User: What is the target, and where does the binder sit on it?

Model: It is a DUF2590 family protein from Desulfobacterales, possibly just one domain. The site combines a hydrophobic stretch of strand and loop with acidic residues and a neighbouring helix. All structures and outcomes here are computed, with no experimental check.

User: The target sequence is: MAMYLDLLIEDDDLVLDAGGNPVTITDRDVIAQDLVHMIREEGFLPPLVGNRNRGLVDRTKMMITLAVDNDVRIVPGSAAIDEVKPGEFYLRAETMDFGPIGFSLEV

The starting 77-residue minibinder is: QDEYGKLVPASGKRTKNAIAKFLRERGIDVEAAREKAKAALEKAGIKVDDDFFKPDKPLSRAELEAIFHDALGLRLQ

Backbone model:
Amino acid sequence: MAMYLDLLIEDDDLVLDAGGNPVTITDRDVIAQDLVHMIREEGFLPPLVGNRNRGLVDRTKMMITLAVDNDVRIVPGSAAIDEVKPGEFYLRAETMDFGPIGFSLEV
Amino acid sequence: QDEYGKLVPASGKRTKNAIAKFLRERGIDVEAAREKAKAALEKAGIKVDDDFFKPDKPLSRAELEAIFHDALGLRLQ
């Protein structure tokens, strides 16, 4: 039985199945979608992407991980951001009940 | 059920905006859909406020299903 439920959203639109019905997501997929939206809404991505100021990039990564760690569904201290390529960042974290999550912070 | 039986509604302003956009794209008046969903929930014995579907209130599964089922004949997948 799922604990969390939401609708799948891509590009601000509901995603539909072949029958035109809205697709749902559960548990860690809900948590990941919430975090991606929160990170975008807080404005954390512009200072992170394309920025040559390594101090600002490092500070922004810290602010993102602190914001993620504040989510009660995330194991405190588990959030981390890796720069997998120049300007391409990947967030990973452990959820309390549903195992690991990860997603790109690319711009 | 009591430990994990209730869904924690994660849907909020973003999900409601996406639903409203979806309804408008299909020619459905958002207020009419809200009223139909509210009436269906009340008939099922679920209390809803007059400000049901407002931006800052998370939606339950039952509320999501009512919006889609009673306005559009759709089911959550």

Do the binder mutations V8L, E25K and A32E impair binding?

Model: No, predicted binding is left about intact. K25 replaces a like-charge encounter with target D13 with a salt bridge, position 8 loses its faint touch on target Y4, and position 32 makes no lasting contact either way. The starting design remains the current lead.

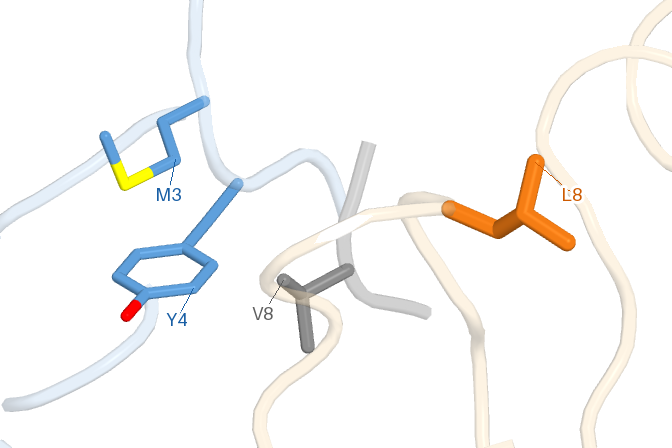
V8L near target M3 and Y4, with the old side chain gray, the new one orange and target residues blue. In every panel, a dashed line is a polar contact in that particular model; the description keeps to bonds found in a majority of the models.

User: In what direction, if any, would D2E, K16Y and E25K move binding?

Model: Upward, in the prediction, and this mutant becomes the current lead. K25 again pairs with target D13, while positions 2 and 16 stay off the target. Removing repulsion plausibly helps, but E25K brought no net gain before, so it cannot take sole credit.

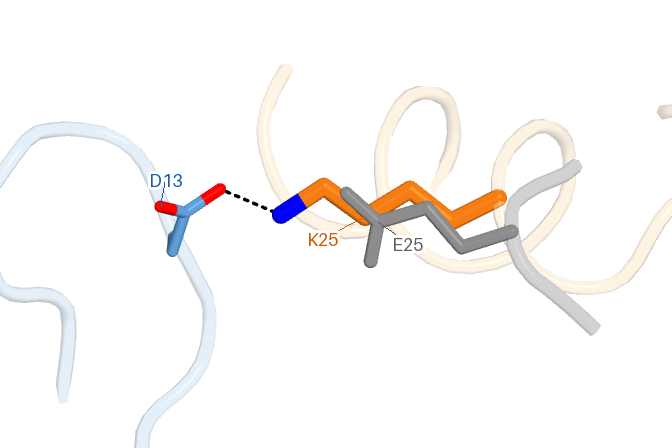
E25K beside target D13.

User: Is binding preserved in the Y4V, T15K, A18L mutant?

Model: No, it is predicted to fall sharply. V4 loses target M3, and K15 trades a hydrogen bond to target D6 for a salt bridge. L18 keeps target I9 but loses L14, suggesting a spot too tight for leucine. The current lead stays.

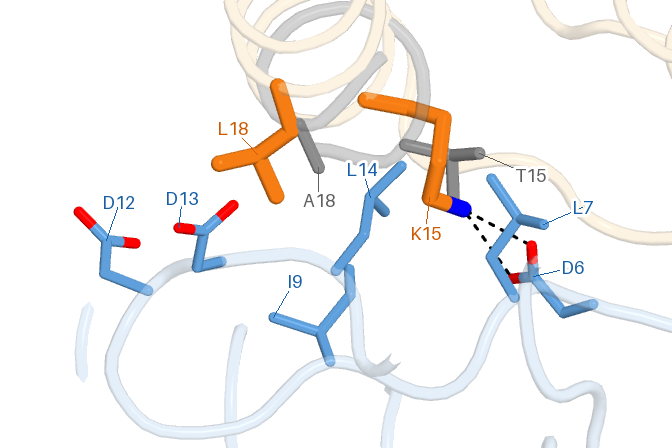
A18L and T15K with target D6, L7, I9 and D12 to L14.

User: Do V8I, K25E and L72F impair binding?

Model: Yes, severely, according to the model. Restoring glutamate removes the salt bridge to target D13, and binder K21 stops packing there as the pose shifts. Neither I8 nor F72 holds the target. Charge may matter, but the starting design also had E25, so it is unlikely to explain everything.

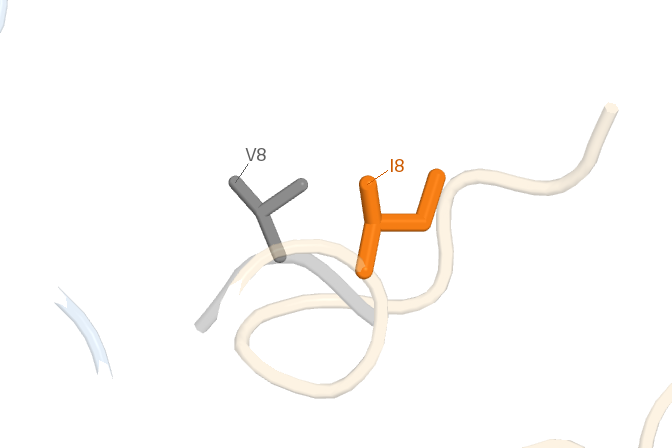
V8I, with the old binder laid onto the new pose and no target residue near enough to draw.

User: Which way would I19S, R75M and L76W move binding?

Model: Far downward, with no reliable pose predicted. In the current lead, I19 rests on target L7, R75 hydrogen-bonds to target N21 through backbone, and L76 lies against target P22. Small, polar serine probably covers leucine poorly, and tryptophan may be too bulky.

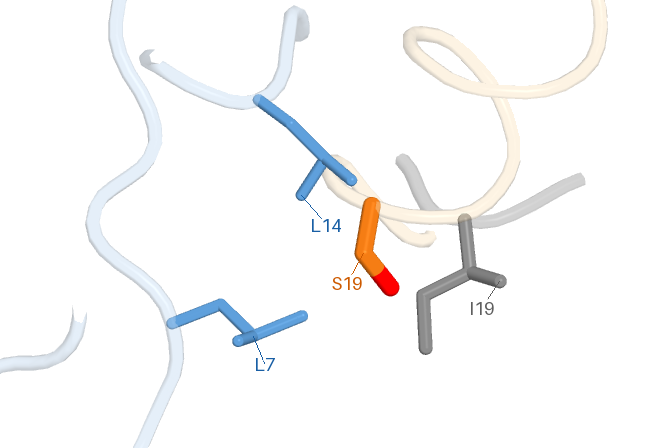
I19S near target L7 and L14, with the mutant laid onto the earlier pose.

User: Is binding preserved with R61F, F68R and L74M?

Model: No, the predicted loss is large. F61 still meets target L5, and M74 keeps target P22 while adding N21. But where F68 spanned target L7, L14 and P22, arginine reaches L7 and T24, and the pose shifts. A charge likely suits this hydrophobic patch badly.

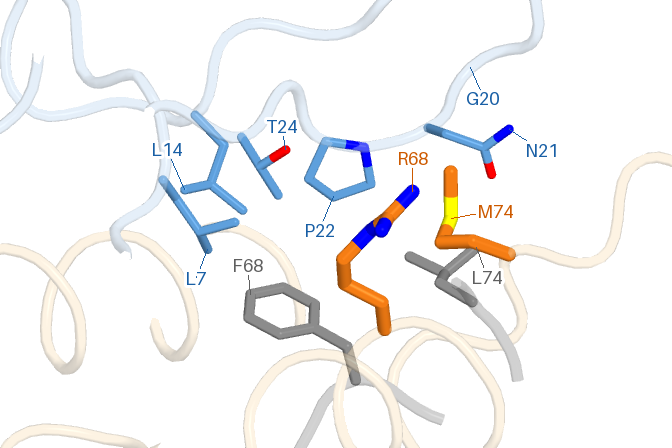
F68R and L74M with target L7, L14, G20 to P22 and T24.

User: Do L7H, A18Q and F68L impair binding?

Model: Yes, predicted binding is heavily impaired. Binder H7 loses target L5, and L68 retains only target L7. Q18 adds hydrogen bonds to target D12, yet the binder moves and its Q77 lets go of target N21 and P22. New polar bonds apparently cannot offset the lost packing.

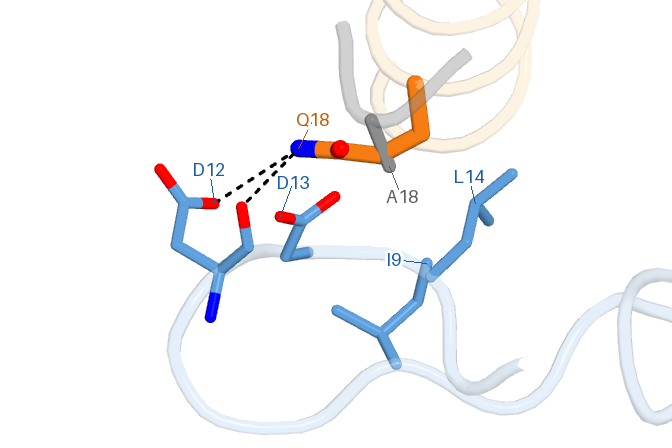
A18Q with target I9 and D12 to L14.

User: In what direction would G5K, V8L and F68Y move binding?

Model: Downward, the model says, so the current lead stays. K5 makes no lasting contact, while L8 finds target M38 in a shifted pose. Y68 hydrogen-bonds to the backbone of target P22 but gives up L14, so even an added hydroxyl may displace the ring.

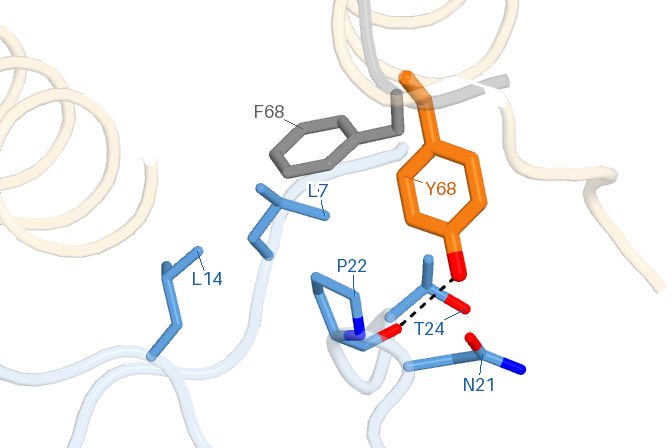
F68Y with target L7, L14, N21, P22 and T24.

User: Is binding preserved with V8I, I19M and F68H?

Model: No, it is predicted to drop steeply, with no dependable pose. I19 and F68 both covered target L7, and flexible methionine and more polar histidine may cover it less well. Without a pose, that remains an inference.

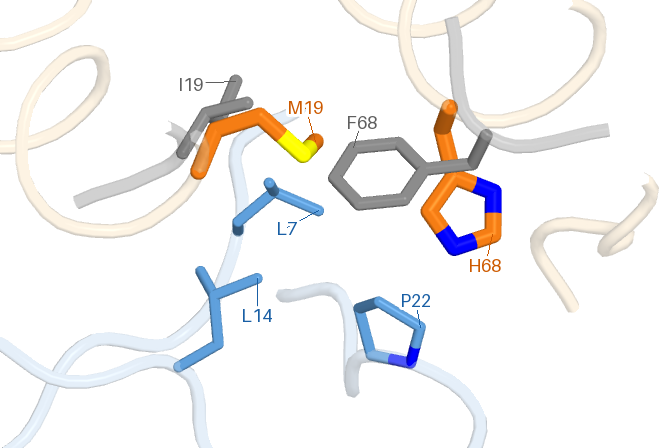
F68H and I19M with target L7, L14 and P22.

User: Do Y4F, R14K and Q77F impair binding?

Model: Yes, predicted binding is impaired. K14 keeps target H37 and gains salt bridges to D12 and E41, but F4 loses target M3. F77 moves to target L5 and T24, abandoning N21 and the backbone bond to P22. Loosening the binder's tail may outweigh the new charge pairs.

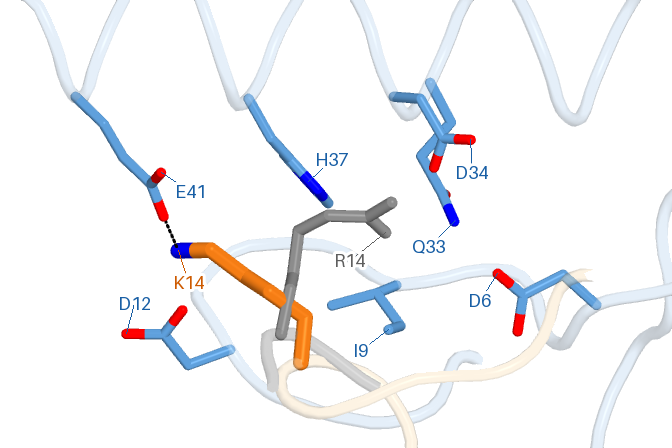
R14K with target D6, I9, D12, Q33, D34, H37 and E41.

User: Which way would R14H, F22I and Q77H move binding?

Model: Steeply downward in the prediction. H14 spreads along the target helix from D34 to E41, I22 keeps target L14 but loses L16, and H77 only grazes target N21. The pose shifts, and binder T15 loses its hydrogen bond to target D6. The new contacts seem to come at the expense of the original fit.

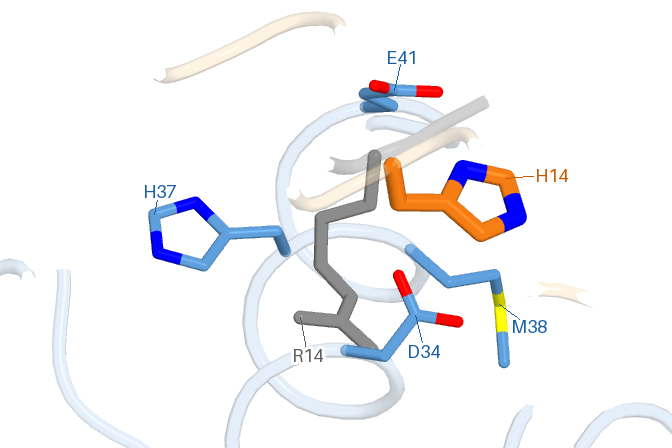
R14H with target D34, H37, M38 and E41, the old binder laid onto the new pose.

User: Is binding preserved with V8L, R14A and D56Y?

Model: Preserved and improved, as modelled, making this the current lead. A14 still meets target H37, and Y56 brushes target E41. In a shifted pose, L8 packs against target D34 and M38, binder A10 reaches M38, and binder K6 pairs with target D6. Alanine may let the helices settle closer, though no mutation is isolated, and earlier V8L mutants brought no gain.

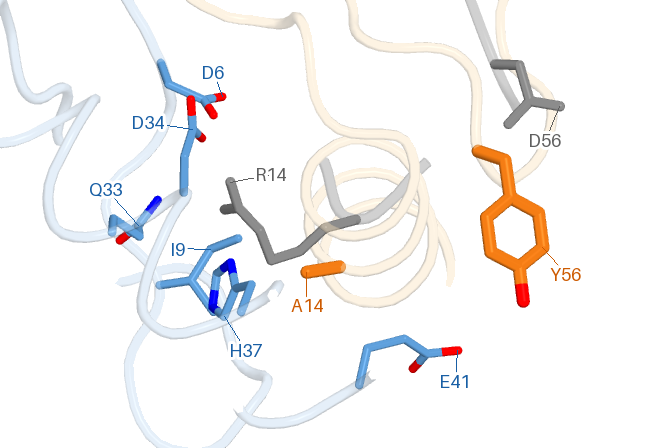
R14A and D56Y with target D6, I9, Q33, D34, H37 and E41.

User: Do K6L, A18V and K21N impair binding?

Model: Yes, the predicted drop is large. Replacing the lysines removes salt bridges to target D6 and D13. V18 additionally touches target D12 and D13, but the binder shifts and its L8 leaves the target helix. Lost charge pairing and crowding could both contribute.

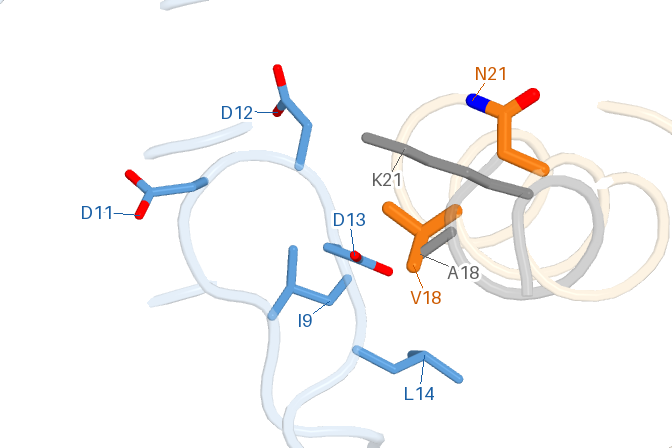
A18V and K21N with target I9 and D11 to L14.

User: In what direction would K6R, F22K and L74Q move binding?

Model: Far downward, and the model finds no convincing pose. R6 keeps the charge that paired with target D6. The likelier problem is making F22 and L74 polar, since they covered target L14 and L16, and target P22, respectively.

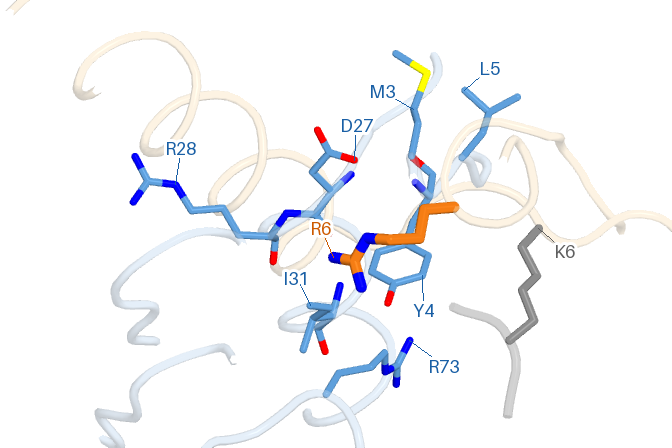
K6R near target M3 to L5, D27, R28, I31 and R73, with the mutant laid onto the earlier pose.

User: Is binding preserved with I19L, L64F and F68I?

Model: No, it is predicted to be much weaker, without a trustworthy pose. These positions all converge on target L7 in the current lead. The replacements remain hydrophobic, which suggests that shape matters as well as chemistry.

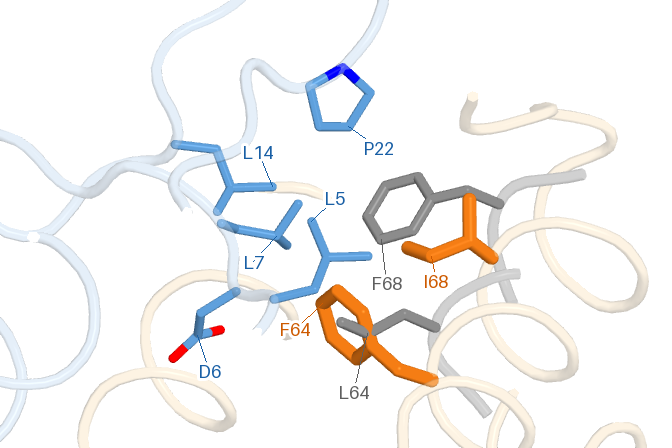
L64F and F68I with target L5 to L7, L14 and P22.

User: Do L8M, K21R and F22W impair binding?

Model: Yes, strongly, in the prediction. R21 keeps the salt bridge to target D13, and W22 keeps target L14 and L16. However, M8 leaves target D34 and M38 and only skims D71 and R73, while binder K6 loses target D6. The binder's opening loop may be losing its hold.

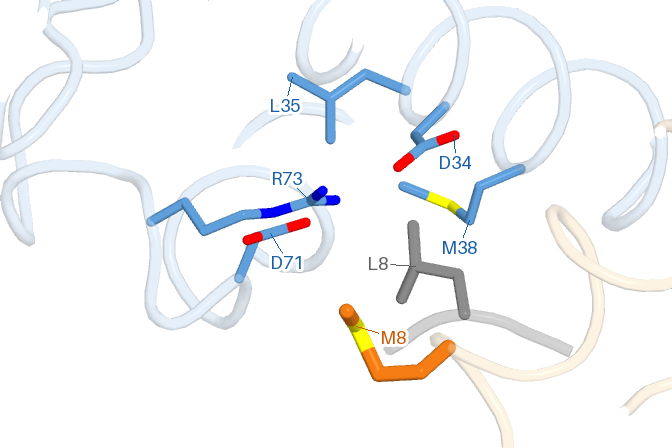
L8M with target D34, L35, M38, D71 and R73.

User: Which way would S11R, K13R and A14D move binding?

Model: Downward, as computed. R13 keeps the salt bridge to target E41. R11 replaces a hydrogen bond to target D34 with salt bridges to D6 and D34, but approaches positive R73. D14 hydrogen-bonds to target H37 but sits near negative E41. Binder K6 and A10 lose their partners, so repulsion and competition for target D6 may be responsible.

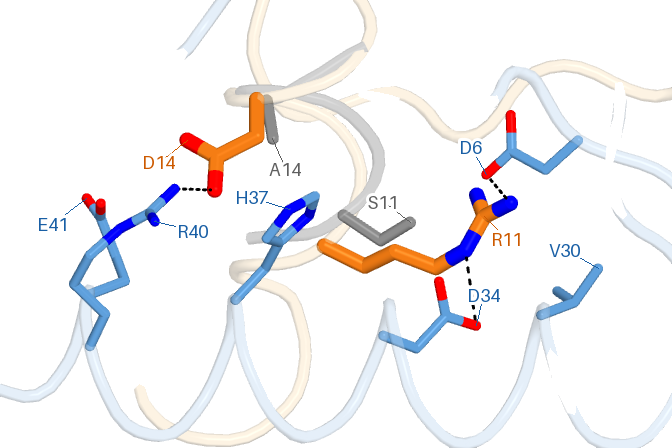
S11R and A14D with target D6, V30, D34, H37, R40 and E41.

User: Which design is best overall, and what does this target want?

Model: The best carries D2E, K16Y and E25K together with V8L, R14A and D56Y. It is predicted to bind far better than the start, with a confidently modelled interface.

Its sequence is: QEEYGKLLPASGKATYNAIAKFLRKRGIDVEAAREKAKAALEKAGIKVDDDFFKPYKPLSRAELEAIFHDALGLRLQ

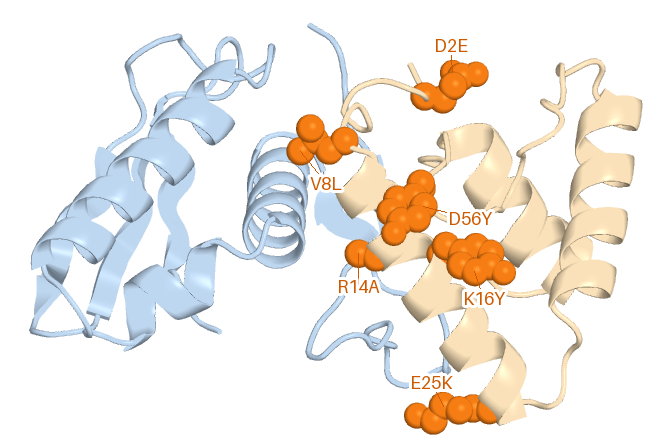
The final complex, with the target pale blue, the binder pale orange and side chains that differ from the start as orange spheres.

Because mutations came in groups, the lessons for single positions are inferences. The predictions favor a closely fitted hydrophobic centre: binder I19, L64 and F68 around target L7, F22 over target L14 and L16, and a small A18 against target I9 and L14. The binder's tail, L74 to Q77, lies along target N21 to T24, combining packing with backbone hydrogen bonds.

Against the target helix, they favor binder L8 on D34 and M38, with small side chains at 10, 11 and 14. Around the edge, they favor binder K6, K13 and K21 paired with target D6, E41 and D13, respectively, and binder T15 hydrogen-bonded to D6. Lysine at 25 is also retained, although its salt bridge is not among the final contacts.

The predictions weigh against polar or reshaped residues in the centre, anything larger at 18, acids near target D13 or E41, and extra polar bonds gained at the cost of existing packing.